Engineer: The target is the kringle domain of human tissue-type plasminogen activator: CYFGNGSAYRGTHSLTESGASCLPWNSMILIGKVYTAQNPSAQALGLGKHNYCRNPDGDAKPWCHVLKNRRLTWEYCDVPSC

The starting binder is an antibody Fv: VH: QVQLQESGPGLVKPSETLSLTCTVSGFSVSYGLWHWVRQAPGKGLEWLGVILLGGVTHYNTPFTSRLTISVDTSKNQFSLKLSSVTAADTAVYYCARINFHSSSHWGQGTLVTVSS VL: EIVLTQSPDFQSVTPKEKVTITCRASQSVDDFLHWYQQKPDQSPKLLIKHASTLDSGIPSRFSGSGSGTDFTLTINSLEAEDAATYYCQQGNTWPLTFGQGTKLEIK

The predicted pose of the binder on its target:
Amino acid sequence: CYFGNGSAYRGTHSLTESGASCLPWNSMILIGKVYTAQNPSAQALGLGKHNYCRNPDGDAKPWCHVLKNRRLTWEYCDVPSC
Amino acid sequence: QVQLQESGPGLVKPSETLSLTCTVSGFSVSYGLWHWVRQAPGKGLEWLGVILLGGVTHYNTPFTSRLTISVDTSKNQFSLKLSSVTAADTAVYYCARINFHSSSHWGQGTLVTVSS
Amino acid sequence: EIVLTQSPDFQSVTPKEKVTITCRASQSVDDFLHWYQQKPDQSPKLLIKHASTLDSGIPSRFSGSGSGTDFTLTINSLEAEDAATYYCQQGNTWPLTFGQGTKLEIK
């Protein structure tokens, strides 16, 4: 579960509310994006070589990048609030 | 409800440092990502930079040598310092919590004039 | 840096008309393109997020479409209160950037 908005969430959940699998934060498709494991801010935001749900932008709850219809987008994760 | 309010001097002399503070209420400054945006009179919006969780910053390219964004958790504030200002830095300055998955919040803006 | 170019810069429109504003990105921003409305002497207000999703409380006459490099904001049946300047903004790549703006006036 996550507290508050989940900005501090560091668990291992990796599925979205639609059941899609999160892309790894170090995925090559994310090169150049604002929230990737390659950015200097990655460790502080909980991003790394994993596909776990995170909240790097202070959003309402943890989320991740997904591919939908062969396009990169995002979805909220189904991590329960504590 | 999250609210943001800019404060600081409205007049700054050329070559000095422009310093503004944004006071946040209804949300902890520790958990968000905090942006500064400005708008010169009659012109469009210009993104200045952001301070992320853990204190890491990203600044727009023209400002990398002059801009500092920082957080004061004890006052629930974040701030902007822009050094060596000129008349070109005259603008309305907005602080903002920018989020595109839920909602975003902007301050009302404060005009800063750079003049002798 | 990603440059966003809006069209038109200015448009004078009659109430109840359909208005279309475009935003072209210098490189793909996938769907991380957002639209703001700014009325005179006011802060920008988020209208549309991720190309096509209306922000909470935004009237259904506003809609957005597009992906990649070409995006459109549409106002179906313009209201007088929609007189404002509209900006696109990309959230794909640091630094974040805005389009130059499109001013709508009512005639």
């Amino acid at each position: 579960c996550y507290f508050g908005n989940g900005s501090a969430y560091r668990g291992t959940h990796s599925l979205t509310e639609s059941g899609a699998s999160c892309l790894p934060w170090n995925s090559m498709i994310l090169i150049g994006k604002v929230y990737t494991a390659q950015n200097p801010s990655a460790q502080a935001l909980g991003l790394g070589k994993h596909n776990y749900c995170r909240n790097p932008d202070g959003d309402a709850k943890p989320w991740c990048h997904v591919l939908k219809n062969r396009r990169l987008t995002w979805e909220y994760c189904d991590v329960p609030s504590c | 409800q999250v609210q943001l309010q800019e404060s600081g001097p409205g007049l700054v002399k050329p070559s000095e440092t422009l310093s503004l503070t944004c006071t946040v209420s209804g949300f902890s400054v520790s958990y968000g990502l905090w942006h500064w945006v400005r708008q010169a009179p009659g012109k469009g919006l210009e993104w200045l930079g952001v301070i992320l969780l853990g204190g890491v910053t990203h600044y727009n390219t023209p400002f990398t040598s002059r801009l500092t964004i920082s957080v004061d958790t004890s006052k629930n504030q974040f701030s902007l310092k822009l050094s060596s200002v000129t008349a070109a830095d005259t603008a309305v300055y907005y602080c903002a919590r920018i989020n595109f998955h839920s909602s975003s919040h902007w301050g009302q803006g404060t005009l800063v004039t750079v003049s002798s | 840096e990603i440059v966003l170019t809006q069209s038109p810069d200015f448009q004078s429109v009659t109430p109840k008309e359909k208005v279309t504003i475009t935003c072209r990105a210098s490189q793909s921003v996938d769907d991380f393109l957002h639209w703001y409305q700014q009325k005179p002497d006011q802060s920008p207000k988020l209208l549309i997020k991720h190309a096509s999703t209306l922000d909470s409380g935004i009237p259904s006459r506003f809609s957005g479409s597009g992906s990649g490099t070409d995006f459109t904001l549409t106002i179906n049946s313009l209201e007088a209160e929609d007189a404002a300047t509209y900006y696109c903004q990309q959230g794909n790549t640091w630094p974040l950037t805005f389009g130059q703006g499109t001013k709508l006036e009512i005639k």

How does it sit?

Analyst: All the structures and binding effects here are computed rather than measured. Numbering runs sequentially along each chain, not by an antibody scheme, and binder residues are marked heavy or light.

In CDR-H3, heavy Arg97, Asn99, His101 and Ser102 hydrogen-bond to the target's acidic Asp57–Gly58–Asp59 loop, and heavy His101 also rests against target Trp63 and Trp74. CDR-H2 covers target Leu45. CDR-L3 follows the target backbone from Gly32 to Val34, while light Asp30 forms a salt bridge with target Lys33.

Engineer: What happens to binding in the light Gly91→Phe variant?

Analyst: It likely goes up, and this becomes the baseline. The CDR-L3 glycine only grazes target Val34, whereas phenylalanine packs against it, and heavy Phe100 gains contacts with target Asp57 and Trp63. Replacing a flexible glycine may steady the neighbouring loops.

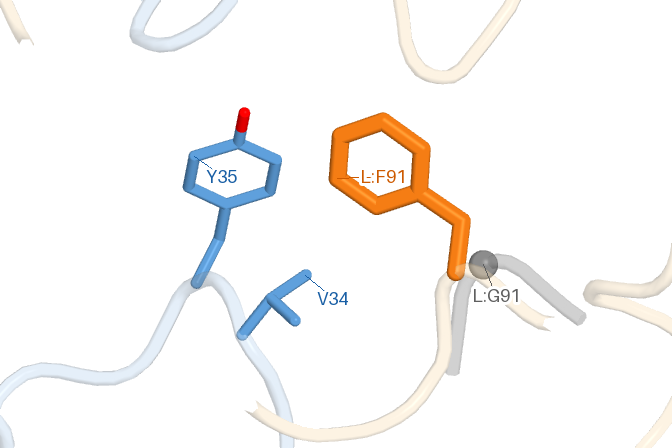
Light Gly91→Phe beside target Val34 and Tyr35, with the old side chain gray, the new one orange and target residues blue. Dashes in these pictures mark polar contacts in a single prediction; the discussion ignores those that don't recur across predictions.

Engineer: How does heavy His101→Pro/Ser102→Gly alter the modelled interaction?

Analyst: It is predicted to be greatly diminished. In the baseline, heavy His101 bonds to target Asp59 and lies against the target's tryptophans, while heavy Ser102 brushes that aspartate. The variant cannot be placed reliably. Proline restricts the backbone and glycine frees it, so CDR-H3 may lose its shape, but neither can be blamed alone.

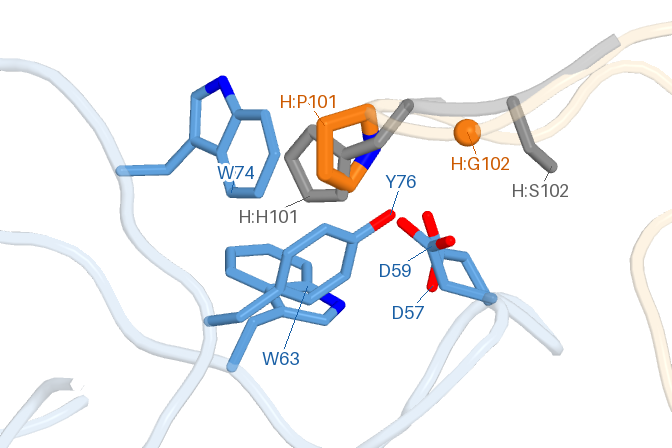
Heavy His101→Pro/Ser102→Gly with target Asp59, Trp63 and Trp74.

Engineer: Would you expect light Phe91→Leu to loosen the hold?

Analyst: No, the predicted hold is about unchanged, and phenylalanine stays. Leucine hardly reaches target Val34, which suggests that having a hydrophobic side chain here matters more than that particular contact.

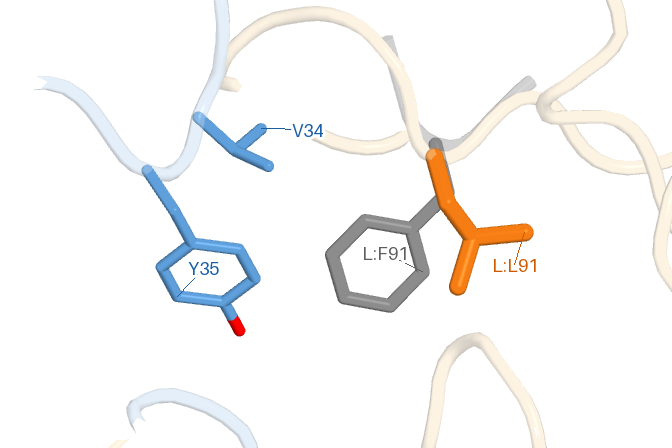
Light Phe91→Leu near target Val34 and Tyr35.

Engineer: If the binder carried heavy Arg97→Gln, would predicted binding get stronger?

Analyst: No, it is expected to stay about the same, so arginine remains. It only skims target Asp57 and Gly58 in this baseline, and glutamine makes no lasting contact. The positive charge seems to add little, despite the acidic loop nearby.

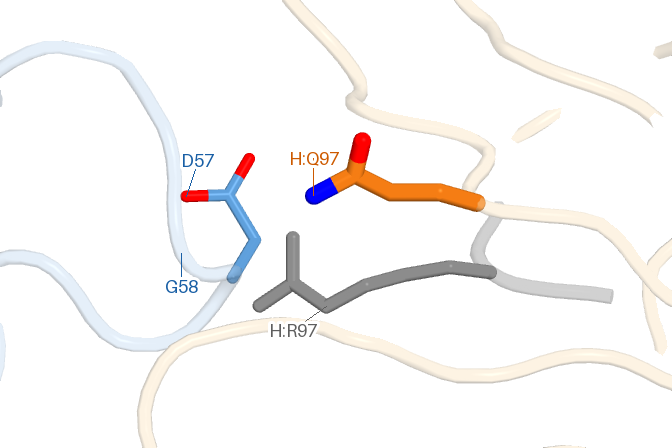
Heavy Arg97→Gln beside target Asp57 and Gly58.

Engineer: Does light Thr93→Asn show enhanced predicted affinity over the baseline?

Analyst: No, it is computed to be diminished. Both residues hydrogen-bond to the backbone of target Gly32, so that contact doesn't explain it. The cost may lie nearby, where light Trp94 loses its bond to target Val34 and light Phe32 leaves target Lys33.

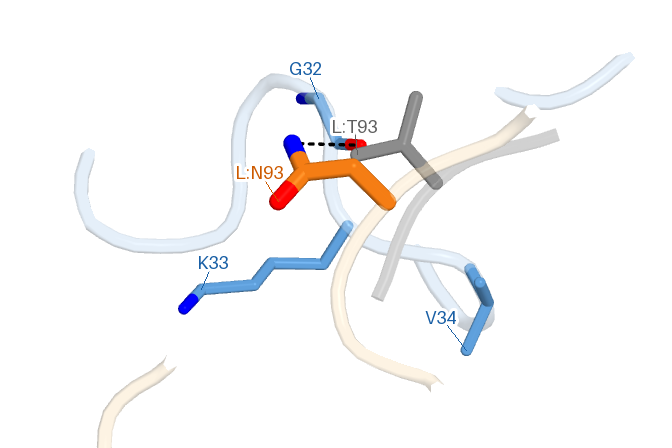
Light Thr93→Asn with target Gly32, Lys33 and Val34.

Engineer: What happens to binding with heavy His101→Ile?

Analyst: It likely stays put, and histidine is kept. Isoleucine gives up the side-chain hydrogen bond to target Asp59 but bonds through its backbone, still covers target Trp63 and Trp74, and adds Tyr76. This aromatic patch apparently accepts an aliphatic partner too.

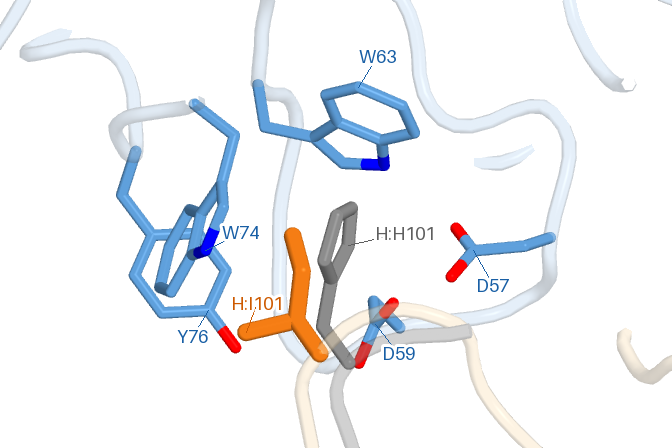
Heavy His101→Ile among target Asp59, Trp63, Trp74 and Tyr76.

Engineer: How does light Asp31→Glu alter the interaction?

Analyst: The predicted interaction is enhanced, and the substitution joins the baseline. The CDR-L1 aspartate scarcely meets target Thr73. Glutamate hydrogen-bonds to it and forms a salt bridge with target Arg71. Its extra methylene probably brings the same charge within reach.

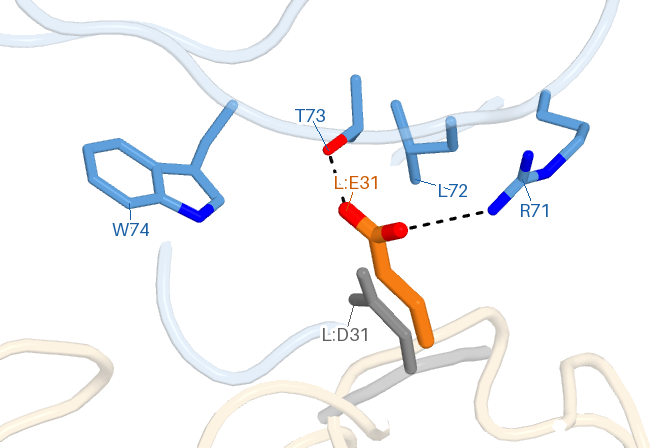
Light Asp31→Glu beside target Arg71 and Thr73.

Engineer: Would you expect light Asn92→Ala to loosen the hold?

Analyst: Yes, it is predicted to loosen. Alanine preserves the backbone pairing with target Val34 but loses asparagine's hydrogen bond and packing with target Lys33. The salt bridge from light Glu31 also goes. The amide side chain seems to help anchor this edge.

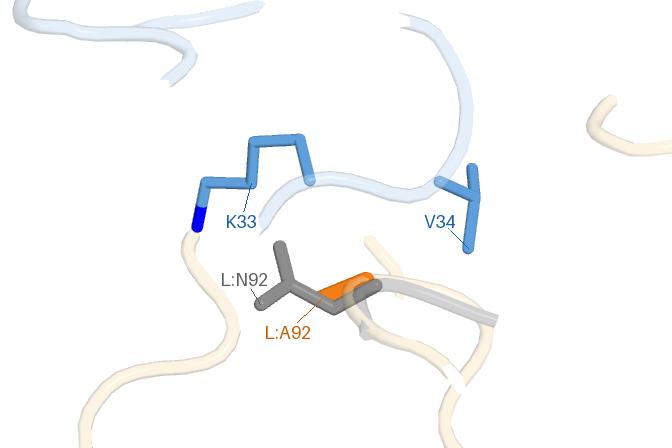
Light Asn92→Ala with target Lys33 and Val34.

Engineer: With light Trp94→Thr, would modelled binding get stronger?

Analyst: No, it is predicted to weaken sharply. Tryptophan both packs against target Val34 and hydrogen-bonds to its backbone. Threonine is probably too short to do both, though the variant yields no trustworthy arrangement to inspect.

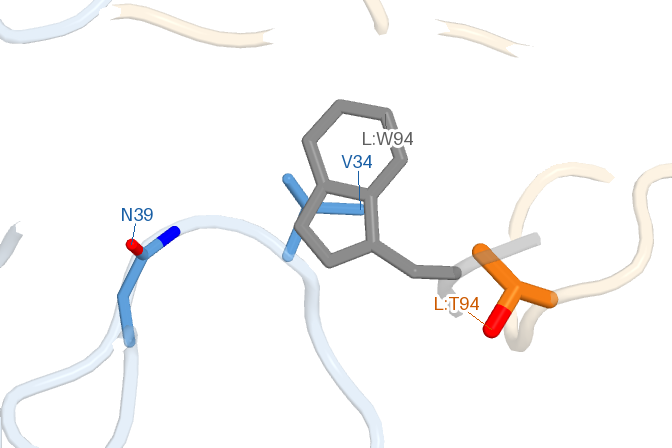
Light Trp94→Thr near target Val34 and Asn39.

Engineer: Does heavy His101→Ser/light Phe91→Leu show enhanced predicted affinity?

Analyst: No, computed affinity is comparable, so the baseline stands. Serine hydrogen-bonds to target Asp59 and Tyr76 and still touches Trp74, though it lacks histidine's contact with target Trp63. Leucine again sits just at the edge of target Val34. Polar bonds may offset the reduced packing.

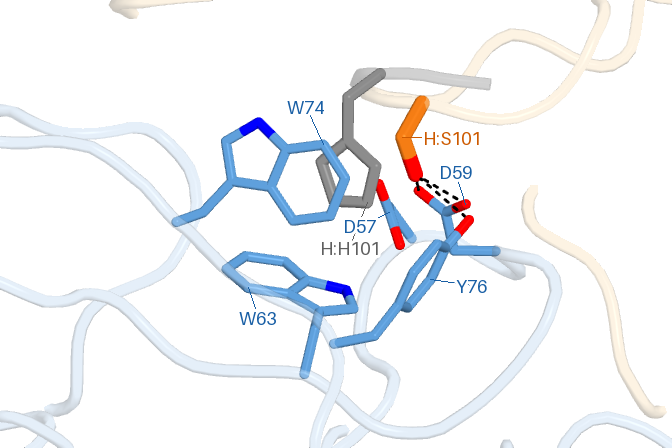
Heavy His101→Ser with target Asp59, Trp74 and Tyr76.

Engineer: What happens to binding in the heavy Tyr31→Asn/Leu33→Lys variant?

Analyst: It likely goes down. In CDR-H1, asparagine makes backbone bonds to target Asn5 and Ser7, where tyrosine only brushes Ser7. Lysine bonds to the backbone of target Pro56 and Asp57, where leucine simply rests on Asp57. But heavy Phe100 loses target Trp63 and His65. The long lysine may disturb CDR-H3, although this round cannot separate the substitutions.

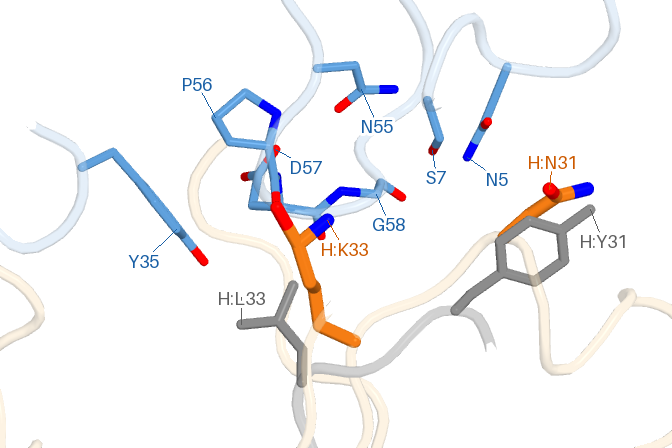
Heavy Tyr31→Asn/Leu33→Lys near target Asn5, Ser7, Pro56 and Asp57.

Engineer: How does heavy Phe100→Leu alter the interaction?

Analyst: It is predicted to be enhanced, and leucine carries forward. Phenylalanine touches target Val34, Tyr35, Trp63 and His65, with a backbone bond to Asp57. Leucine keeps only target Tyr35, while light Phe32 regains target Lys33. These contacts don't readily explain the gain.

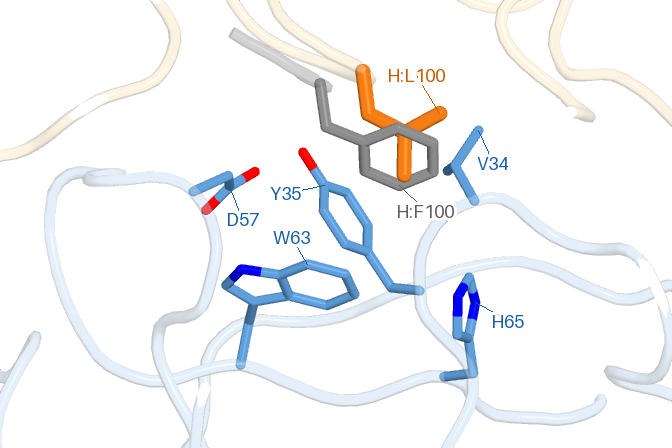
Heavy Phe100→Leu among target Val34, Tyr35, Trp63 and His65.

Engineer: Would you expect heavy Leu52→Trp to loosen the hold?

Analyst: Yes, the modelled hold loosens slightly. Tryptophan keeps this CDR-H2 position's contact with target Leu45 and adds Val34, Tyr35 and a bond to the Pro56 backbone. However, heavy Arg97 loses its bond to target Asp57, and heavy Tyr31 leaves target Asn5. Accommodating the larger ring may cost a little more than it returns.

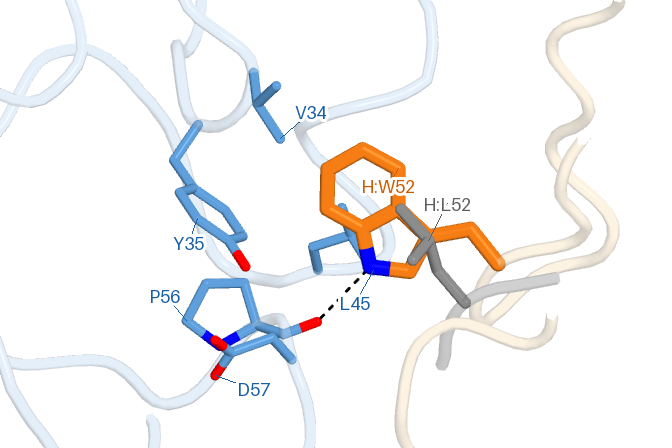
Heavy Leu52→Trp with target Val34, Tyr35, Leu45 and Pro56.

Engineer: If the binder carried heavy Leu100→Ile, would predicted binding get stronger?

Analyst: No, it is expected to weaken instead. Leucine lies against target Tyr35, while isoleucine merely grazes target Val34 and Asp57. They are the same size, so branching next to the backbone probably fits this site less well.

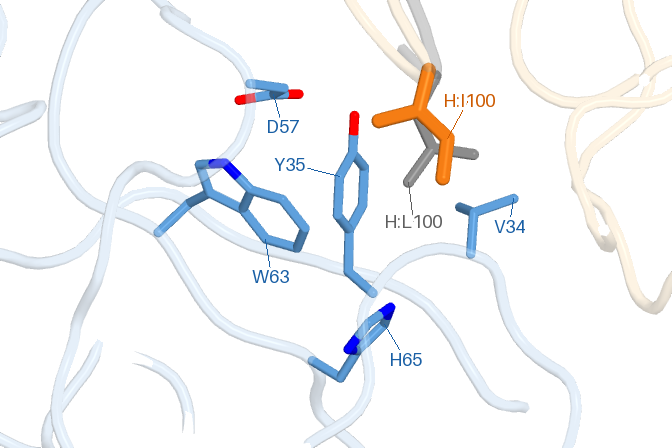
Heavy Leu100→Ile beside target Val34, Tyr35 and Asp57.

Engineer: Does heavy Leu33→Tyr show enhanced predicted affinity over the baseline?

Analyst: No, computed affinity is greatly diminished. Tyrosine still touches target Asp57, reaches Gly58 and bonds to Asn5. Yet heavy Arg97 and His101 lose their bonds to target Asp57 and Asp59, respectively. Bulk here may push CDR-H3 out of register with the acidic loop.

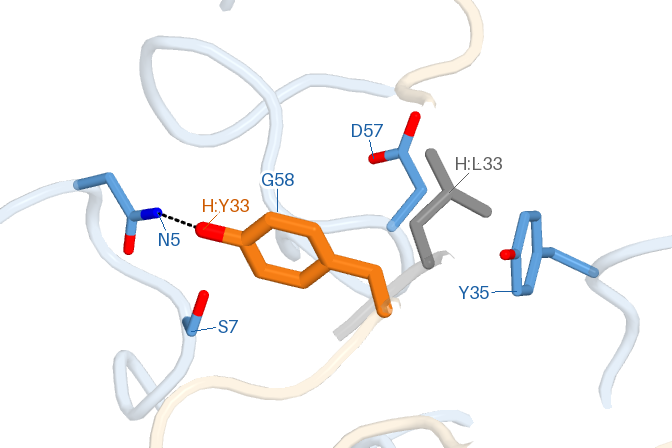
Heavy Leu33→Tyr near target Asn5, Asp57 and Gly58.

Engineer: What happens to binding with heavy Tyr31→Gly/Leu33→Ser?

Analyst: It likely goes up, and both enter the baseline. Glycine trades tyrosine's packing against target Asn5 and Ser7 for a backbone bond to Asn5. Serine keeps leucine's contact with target Asp57 and adds a bond to its backbone. Heavy Leu100 gains target Val34 and Asp57, though heavy His101 loses its bond to target Asp59. Smaller residues may let the loops settle closer, but the credit belongs to the pair.

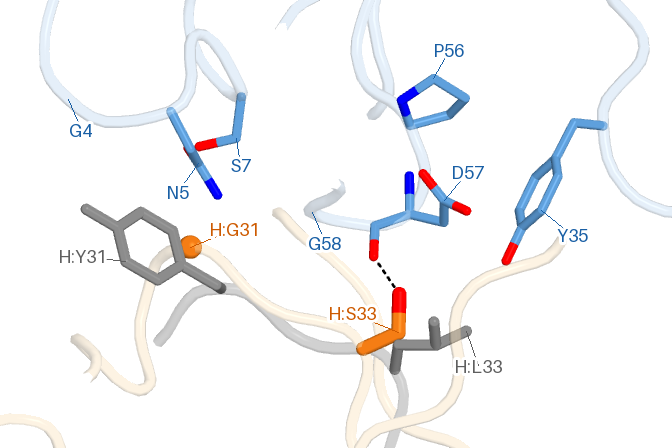
Heavy Tyr31→Gly/Leu33→Ser with target Asn5, Ser7 and Asp57.

Engineer: How does heavy Asn99→Arg/light Asp30→Tyr alter the interaction?

Analyst: The predicted interaction is diminished. Arginine touches target Asp57 and Gly58 without asparagine's bonds to their backbone, and tyrosine replaces the salt bridge to target Lys33 with simple packing. Either loss could be responsible.

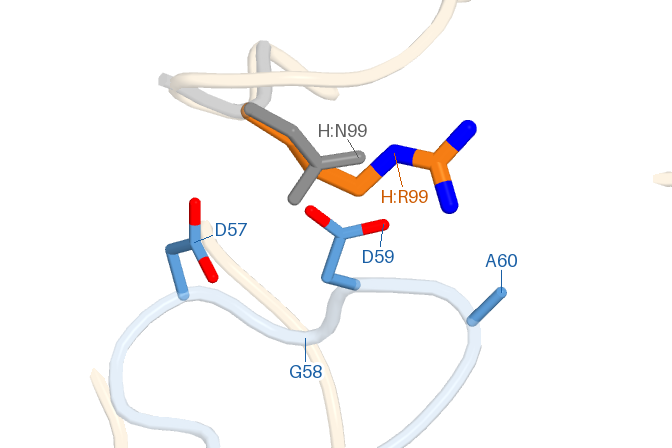
Heavy Asn99→Arg beside target Asp57, Gly58 and Asp59.

Engineer: Which design comes out best overall?

Analyst: The one carrying light Asp31→Glu/Gly91→Phe and heavy Tyr31→Gly/Leu33→Ser/Phe100→Leu: VH: QVQLQESGPGLVKPSETLSLTCTVSGFSVSGGSWHWVRQAPGKGLEWLGVILLGGVTHYNTPFTSRLTISVDTSKNQFSLKLSSVTAADTAVYYCARINLHSSSHWGQGTLVTVSS VL: EIVLTQSPDFQSVTPKEKVTITCRASQSVDEFLHWYQQKPDQSPKLLIKHASTLDSGIPSRFSGSGSGTDFTLTINSLEAEDAATYYCQQFNTWPLTFGQGTKLEIK

It is predicted to bind far better than the start, and its interface is modelled with confidence.

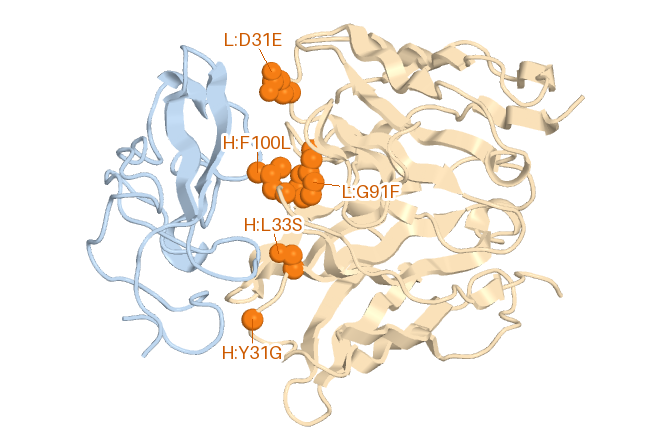
The whole final complex, with the target pale blue, the binder pale orange and side chains that differ from the start as orange spheres.

Engineer: What does this target want from a binder?

Analyst: On the light chain, the predictions favor acidic residues facing the target's basic ones: light Asp30 at target Lys33, and the longer light Glu31 at target Arg71. Along target Gly32 to Tyr35, they favor light Asn92, Thr93 and especially Trp94, with phenylalanine or leucine at light 91.

On the heavy chain, they favor hydrogen bonds to the backbone of the acidic loop from heavy Asn99 and Ser33, the latter paired with heavy Gly31. Leucines suit heavy 52 and 100, against target Leu45 and Tyr35. Heavy 101 accepts histidine, isoleucine or, alongside light Leu91, serine, and heavy 97 need not be charged.

They disfavor a bulky ring at heavy 33, isoleucine at heavy 100, proline and glycine together at heavy 101 and 102, and trimming light Asn92 or Trp94. Extra contacts from a larger side chain are worth little in these predictions when the neighbouring loops give up their own.